# Nanobody mutations against a heavy-metal-associated domain

The target was a heavy-metal-associated domain-containing protein from Candidatus Scalindua sp.

Target sequence: MLKQKNITVEITGMSCASCAQKIESAIGNAEGVSESIVNFATRKATVTGSVSAEEIHKIIEDLSYSVVKDEALAVSEESSSPS

Starting nanobody, numbered sequentially along the chain: QVQLVESGGGLVQPRGSLRLSCAASGFTDSIKMDSWYRQAPGKEREMVSTIFIKSGRTNYSDSVKGRFTISRDNAKNTVYLHMNSLKPEDTAVYYCNAFDKNGFPWGQGTQVTVSS

In silico complex, binder last:
Amino acid sequence: MLKQKNITVEITGMSCASCAQKIESAIGNAEGVSESIVNFATRKATVTGSVSAEEIHKIIEDLSYSVVKDEALAVSEESSSPS
Amino acid sequence: QVQLVESGGGLVQPRGSLRLSCAASGFTDSIKMDSWYRQAPGKEREMVSTIFIKSGRTNYSDSVKGRFTISRDNAKNTVYLHMNSLKPEDTAVYYCNAFDKNGFPWGQGTQVTVSS
Repeated sequence: MLKQKNITVEITGMSCASCAQKIESAIGNAEGVSESIVNFATRKATVTGSVSAEEIHKIIEDLSYSVVKDEALAVSEESSSPS
Repeated sequence: QVQLVESGGGLVQPRGSLRLSCAASGFTDSIKMDSWYRQAPGKEREMVSTIFIKSGRTNYSDSVKGRFTISRDNAKNTVYLHMNSLKPEDTAVYYCNAFDKNGFPWGQGTQVTVSS
């Protein structure tokens, strides 16, 4: 049984539901990904596998989307002030 | 709208080499990633290799790592799959696919047959 992680990232720049499906497929093709689900309504990708969060971020950025930094869910108003 | 046309498939002997081409036409400026997939008889279509246009980064399935190389000629909007050390299990229809903002187009496929 492979060890697996469950990684959730928030994606910006996703303007349509078909974009979510395309991103989901691109992530699912990456090495180390067992499952990829991208939800357009929440703007979140949930990825299961041995893949690193950094690799997932690079895939999203290569497709010209952006990943929200992982401080967004801790403090929503702080997320708009980088320092 | 993007159209993809594969070529370069054929019959090849084990340990042989073959180069597939996928030419993109239409509104190709928005393509972000090109991929090669393959589908052997009775099997599901599987990813073989991807290349990201912006970064040039590549990925390969474990079954082809070290034997296949993906590359892209951006001036020609053409992606290549250089296949070396071919094995009978590489026999499949090979499809190219593009990540494009207006769609996820597929080519028609090109047959690669590796006979012993």

All structures and effects on binding came from computational prediction, so they are presumably sensible estimates, but none was measured.

1. The first design carried F99V in CDR3. The starting nanobody had no reliably modelled position on the target, so F99 had no assignable contacts. The mutation was predicted to be damaging. The valine variant could not be placed either, leaving no contacts to explain the result.

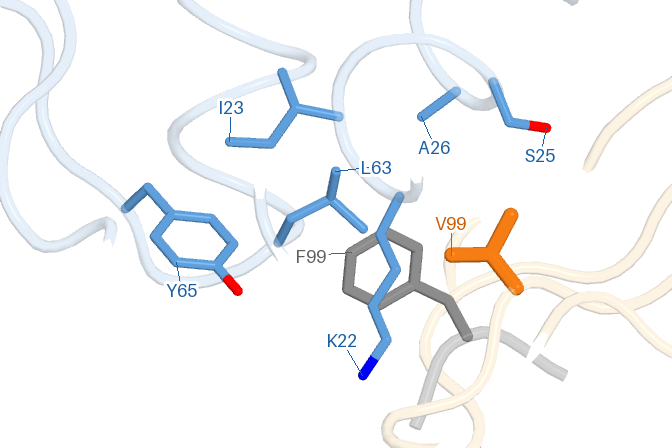
F99V near target K22, I23, A26, L63 and Y65, with the old side chain gray, the new one orange and target residues blue. These views use one predicted model apiece and draw its polar contacts as dashes; the description keeps to bonds found in a majority of the models.

2. K32Y in CDR1 and R57D in CDR2 replaced two positively charged residues whose partners were unknown. Together they were predicted to be damaging. The binding mode remained undefined, and the starting nanobody stayed as the template.

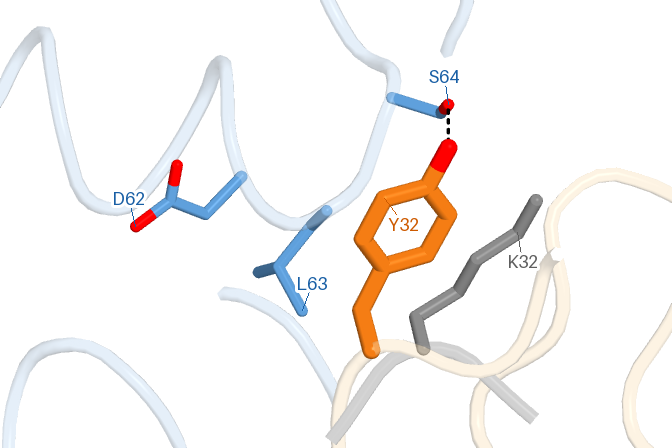
K32Y beside target D62, L63 and S64.

3. K32G alone removed the side chain of the same CDR1 lysine. The prediction was that this was damaging. Glycine can loosen a loop, but without a dependable model of the complex the cause remained open.

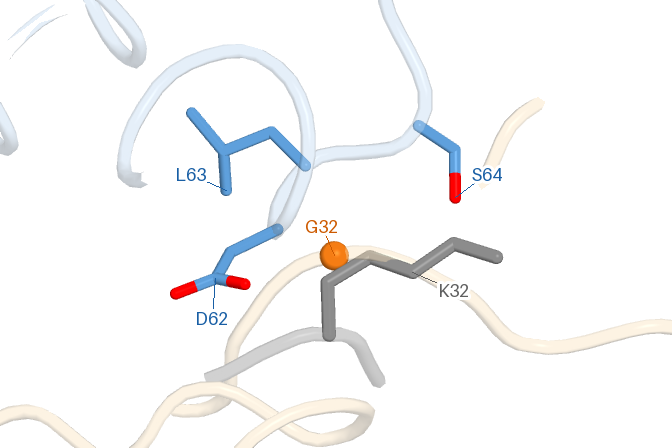
K32G with target D62, L63 and S64.

4. R57F in CDR2 was paired with G103D in CDR3, again at positions with no defined contacts. This design was predicted to be highly advantageous and became the template. The nanobody now had a clear pose, in which F57 lay against the helical target residues K58 and I59, while D103 made no consistent contact. A phenyl ring plausibly suited the isoleucine and the lysine's hydrocarbon stem better than a positively charged arginine did. The mutations were not separated, however, and D103 might have helped by shaping CDR3.

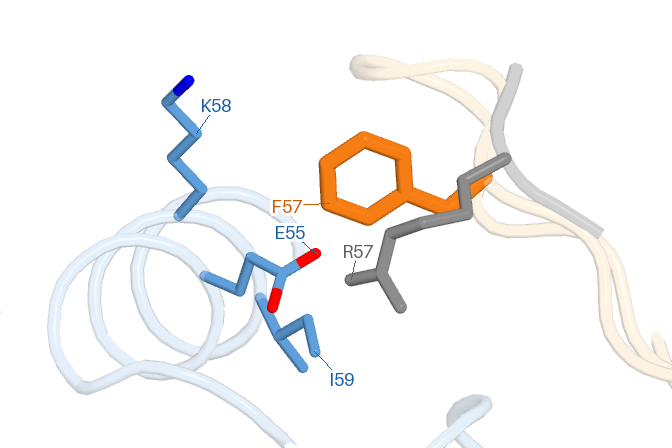
R57F near target E55, K58 and I59, with the earlier binder laid onto this design's pose.

5. K32L was combined with F57R, which restored the original arginine. In the template, K32 touched target L63 and hydrogen-bonded to target S64, and F57 covered target K58 and I59. The pair was predicted to be severely damaging. No reliable pose remained even though D103 was still present, which fitted a role for the ring at 57, although L32 could also have been responsible.

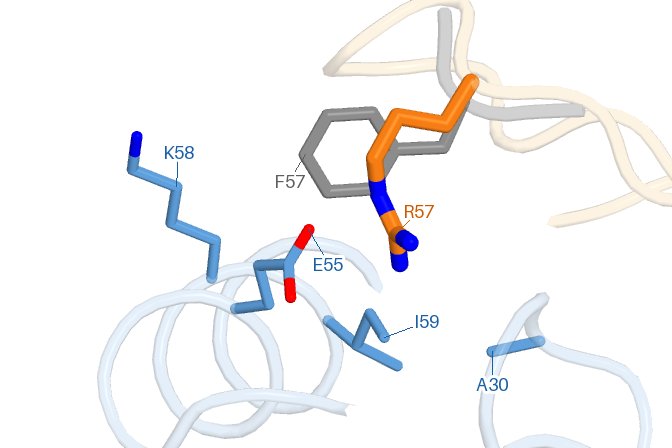
F57R near target A30, E55, K58 and I59, with the variant laid onto the template's pose.

6. The next design joined K32L to F57K, altering the same contacts with target L63 and S64 and with target K58 and I59. A strongly damaging effect was predicted, and the nanobody could no longer be placed. Lysine at 57 might have been repelled by target K58, but the accompanying leucine again prevented a clean assignment.

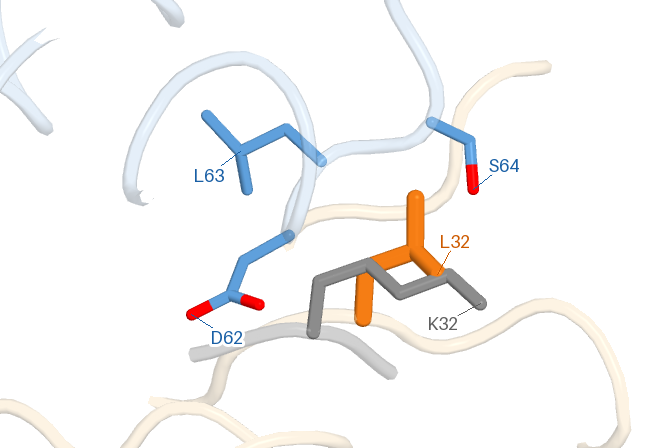
K32L beside target D62, L63 and S64.

7. F99M and K101L changed CDR3. F99 had nestled among target K22, I23, A26, L63 and Y65, whereas K101 only grazed target S64 and Y65. The design was predicted to be damaging. M99 reached only target K22 and L63, while L101 made a backbone hydrogen bond to target K22 and binder N59 gained one to the backbone of target A30. These additions apparently did not make up for the ring's broader packing or the loss of the lysine.

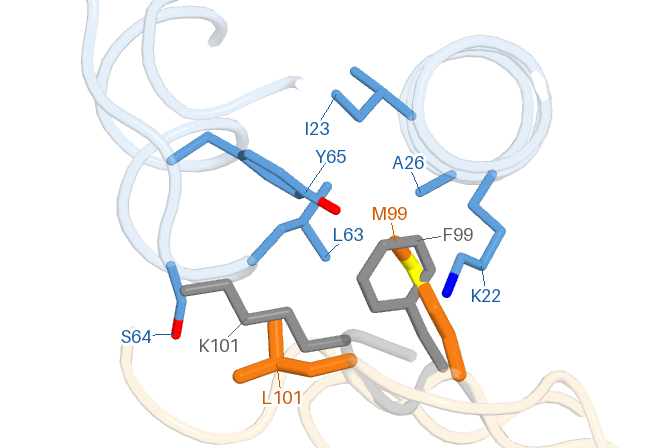
F99M and K101L among target K22, I23, A26, L63, S64 and Y65.

8. F99H, made alone, put a different ring in place of the one that contacted target K22, I23, A26, L63 and Y65. This single mutation was predicted to be very damaging and left no dependable pose. Histidine is smaller and more polar than phenylalanine, so this largely nonpolar site probably needed hydrophobic bulk as well as a flat shape.

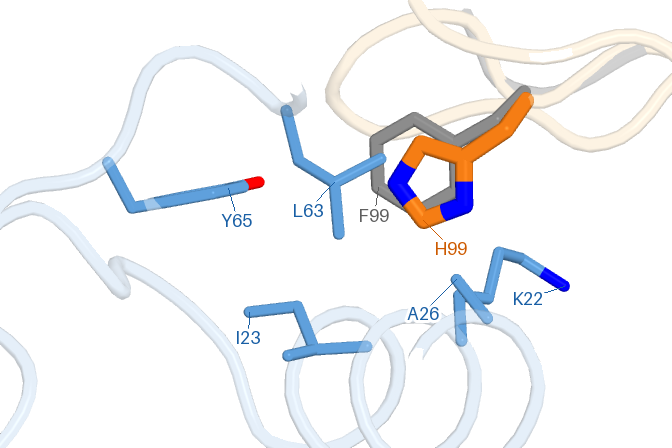
F99H among target K22, I23, A26, L63 and Y65, with the variant superimposed on the template's pose.

9. K32L was tried with F104G in CDR3. K32 had contacted target L63 and S64, and F104 had rested on target K22 and S25. The combination was predicted to be heavily damaging, with no settled binding mode. Glycine would have removed packing and made the loop more flexible, though its share could not be separated from that of L32.

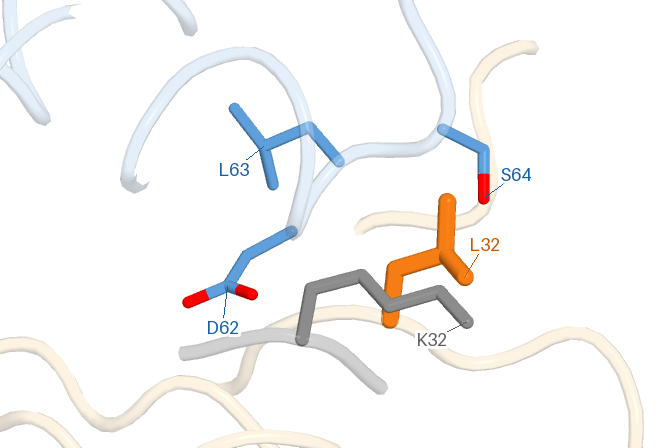
K32L next to target D62, L63 and S64.

10. K32V and F52N replaced the lysine beside target L63 and S64 and a CDR2 ring that lay on target A30, I59 and L63. The prediction marked this design as severely damaging, and its position on the target became uncertain. Asparagine was probably a poor match for three nonpolar partners, and the branched valine may have added to the cost.

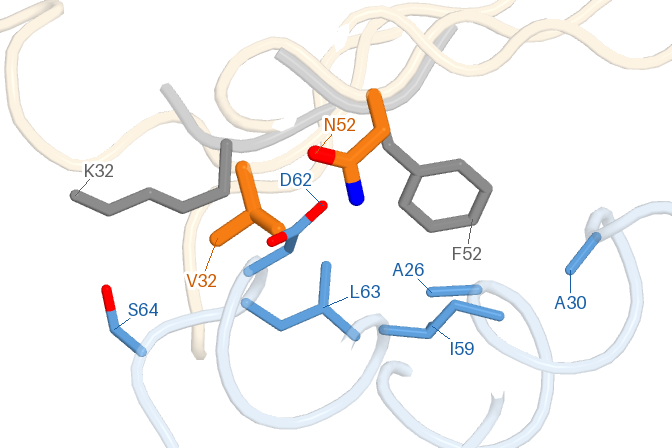
F52N and K32V near target A26, A30, I59, D62, L63 and S64, with the variant laid onto the template's pose.

11. N59E in CDR2 accompanied F99L. Binder N59 had hydrogen-bonded to the backbone of target N29 and touched target A30 and E31, while F99 occupied the site around target I23 and L63. These mutations were predicted to be strongly damaging, and no clear pose survived. The new glutamate might have repelled target E31, and leucine might have filled the ring's site less completely.

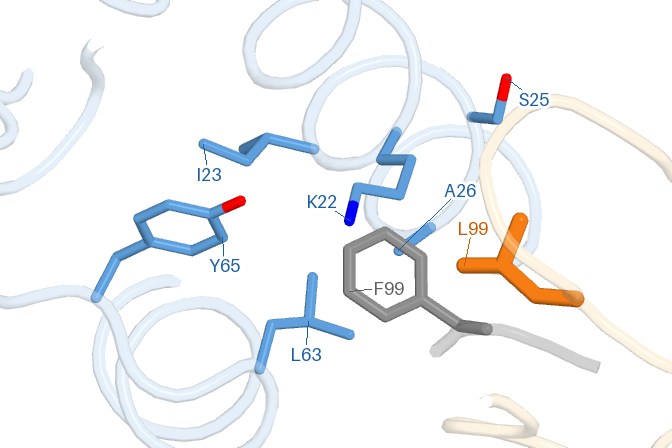
F99L among target K22, I23, S25, A26, L63 and Y65.

12. K32A, on its own, shortened the lysine that touched target L63 and hydrogen-bonded to target S64. It was predicted to be advantageous and was carried into the template. A32 kept the L63 contact without the hydrogen bond. A methyl group seemed sufficient here, perhaps because it spared the cost of holding a long, charged side chain beside a leucine.

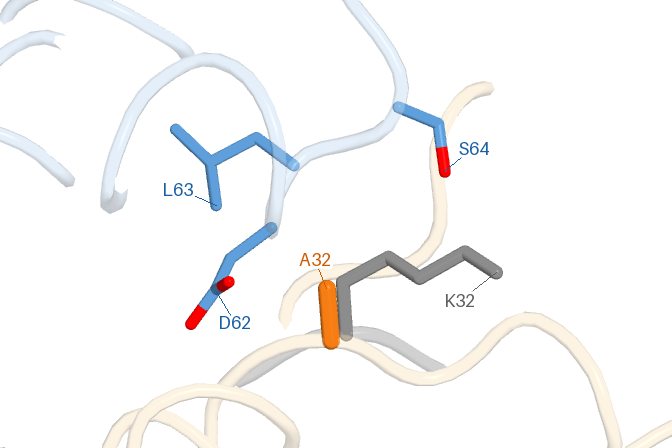
K32A beside target D62, L63 and S64.

13. I53Y and S55L altered CDR2 near target D62, which I53 merely brushed and S55 held through both backbone and side-chain hydrogen bonds. A damaging effect was predicted. Y53 still hardly reached D62, and L55 lay against target K58, I59 and D62 without either bond. Binder F57 also lost contact with target K58, as did binder F104 with target S25. Extra nonpolar contact was probably a poor exchange for satisfying the aspartate.

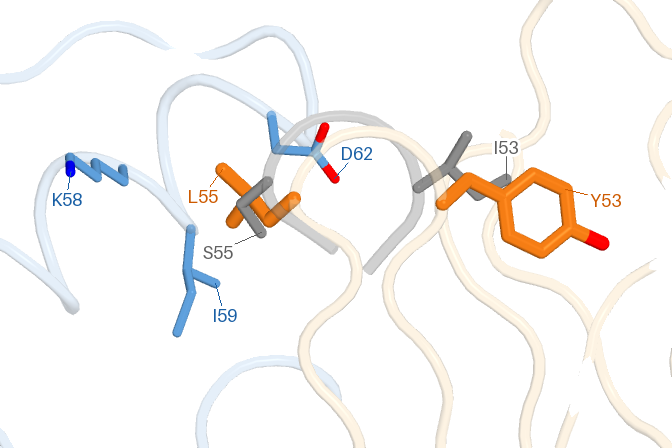
S55L and I53Y with target K58, I59 and D62.

14. S35T in CDR1 came with F99S. S35 had hydrogen-bonded to target N29, and F99 had spanned target K22, I23, A26, L63 and Y65. The design was predicted to be highly damaging. T35 kept its bond, but S99 only skimmed target K22 and L63. Binder Y37 and T50 lost their hydrogen bonds to target N29, while binder F52 gained contact with target A26. Either the vacated ring site or threonine's extra methyl could have disturbed the polar network.

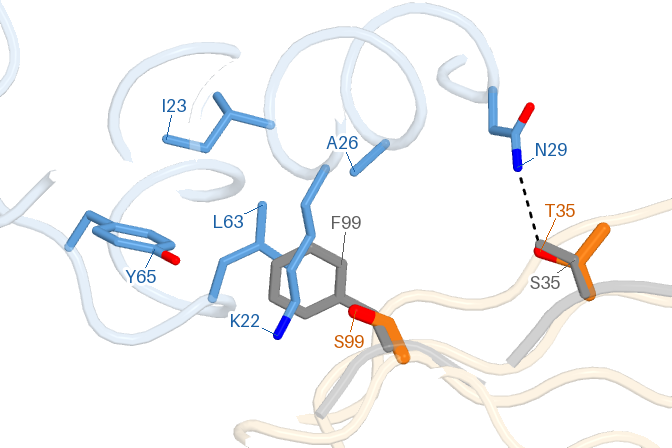
F99S and S35T with target K22, I23, A26, N29, L63 and Y65.

15. A32G and F104M replaced the alanine on target L63 and the ring on target K22 and S25. The pair was predicted to be advantageous, and this design became the template. G32 lightly touched target D62, M104 retained only target K22, and binder K54 lost its contact with target D62. These thinner contacts did not explain the gain. Glycine at 32 had been predicted to be damaging in the starting nanobody, so either its effect depended on context or M104 outweighed it.

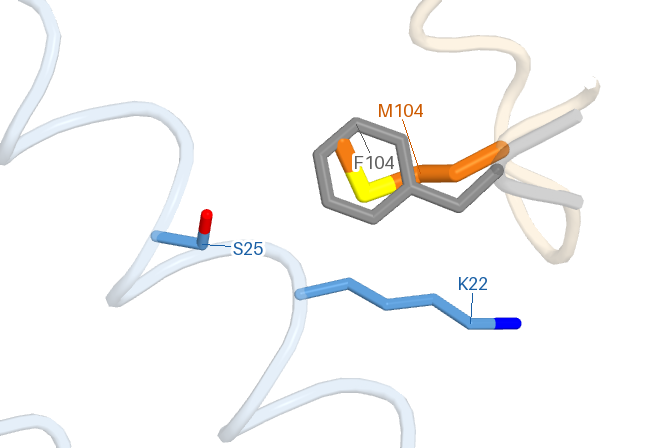
F104M beside target K22 and S25.

16. T50I and S55P changed two hydroxyl-bearing CDR2 residues. T50 had packed against and hydrogen-bonded to target N29, and S55 had bonded to target D62. Their replacement was predicted to be severely damaging, leaving the complex undefined. Neither new side chain could form hydrogen bonds, and proline also lacks a backbone NH, so both polar anchors were probably compromised.

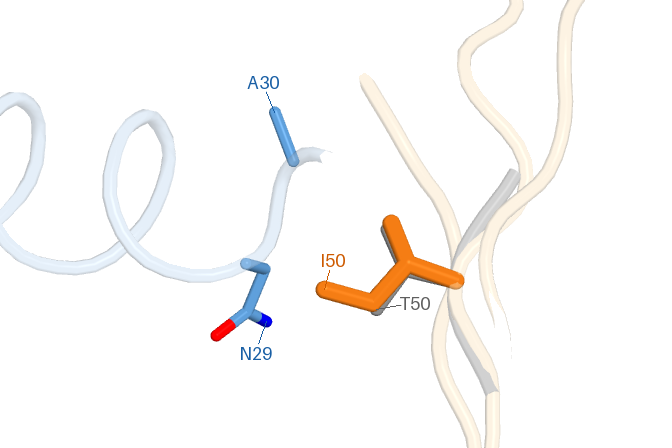
T50I near target N29 and A30, with the variant overlaid on the template's pose.

17. I53K and F99K introduced lysines at a marginal contact with target D62 and in the site lined by target K22, I23, A26, L63 and Y65. The result was predicted to be very damaging, with no trustworthy pose. Burying a positive charge among nonpolar residues and next to target K22 was the likelier cause, although K53 was not tested alone.

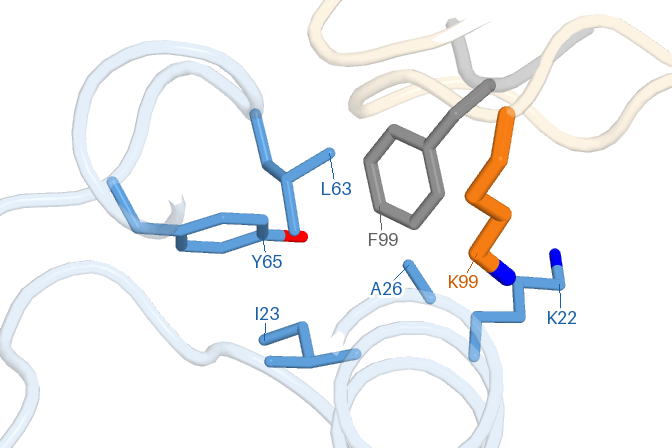
F99K among target K22, I23, A26, L63 and Y65, with the variant laid onto the template's pose.

18. T58V in CDR2 was combined with F99T. T58 had only grazed target E31, while F99 had bridged the target helices bearing A26 and L63. This design was predicted to be damaging. V58 remained peripheral and T99 touched only target L63. Binder F52 gained contact with target A26, and binder K101 gained a backbone hydrogen bond to target K22, which may have partly cushioned the loss of the ring.

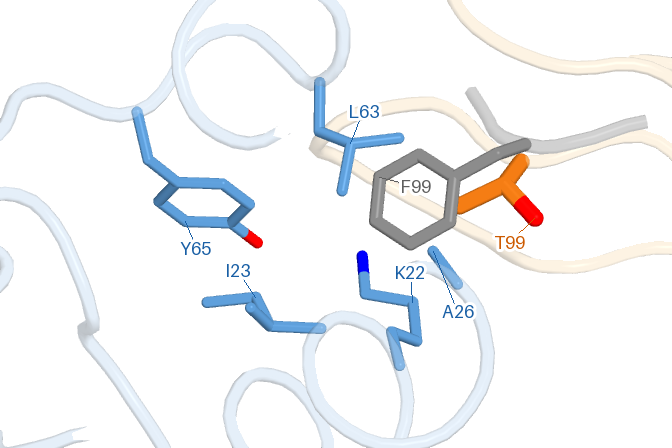
F99T with target K22, I23, A26, L63 and Y65.

19. F52S and F57M exchanged both CDR2 phenylalanines. In this template, F52 lay on target A30 and I59, and F57 on target E55, K58 and I59. The mutations were predicted to be strongly damaging, and the nanobody had no reliable placement. The rings had jointly covered target I59, which serine and a flexible methionine presumably could not do.

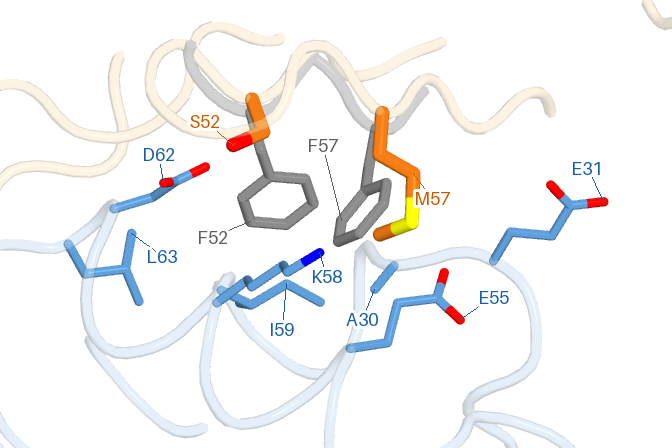
F57M and F52S near target A30, E31, E55, K58, I59, D62 and L63, with the variant superimposed on the template's pose.

The best design overall was design 15, which differed from the start by K32G, R57F, G103D and F104M. Together these were predicted to be highly advantageous, and the interface was modelled with confidence.

Final sequence: QVQLVESGGGLVQPRGSLRLSCAASGFTDSIGMDSWYRQAPGKEREMVSTIFIKSGFTNYSDSVKGRFTISRDNAKNTVYLHMNSLKPEDTAVYYCNAFDKNDMPWGQGTQVTVSS

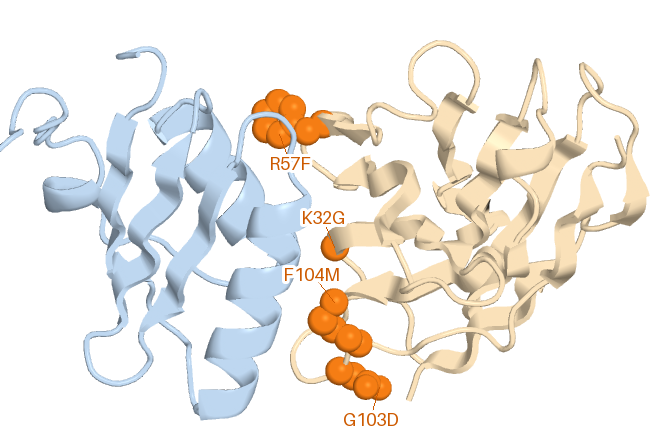
The whole final complex, with the target pale blue, the binder pale orange and the side chains that differ from the start as orange spheres.

The predictions favored a binder that laid hydrophobic rings across the target's two helices. Binder F99 sat among target K22, I23, A26, L63 and Y65, and every design that replaced it fared worse, although only valine and histidine were tried alone. Binder F52 and F57 shared target I59. Around these rings, binder M33 touched target A26, M104 touched target K22, and K101 met target S64 and Y65.

They also favored keeping neutral polar partners for two target residues. Target N29 took hydrogen bonds from binder S35, T50 and framework Y37, with binder N59 reaching its backbone, and target D62 was held by binder S55. Once a pose was established, binder position 32 did best with a small residue, and alanine was the only one shown to help by itself.

The changes to avoid, on evidence drawn mostly from paired mutations, were polar or charged replacements for the rings at binder positions 52, 57 and 99, nonpolar replacements at 50 and 55, and possibly glycine at 104 or an acidic residue facing target E31.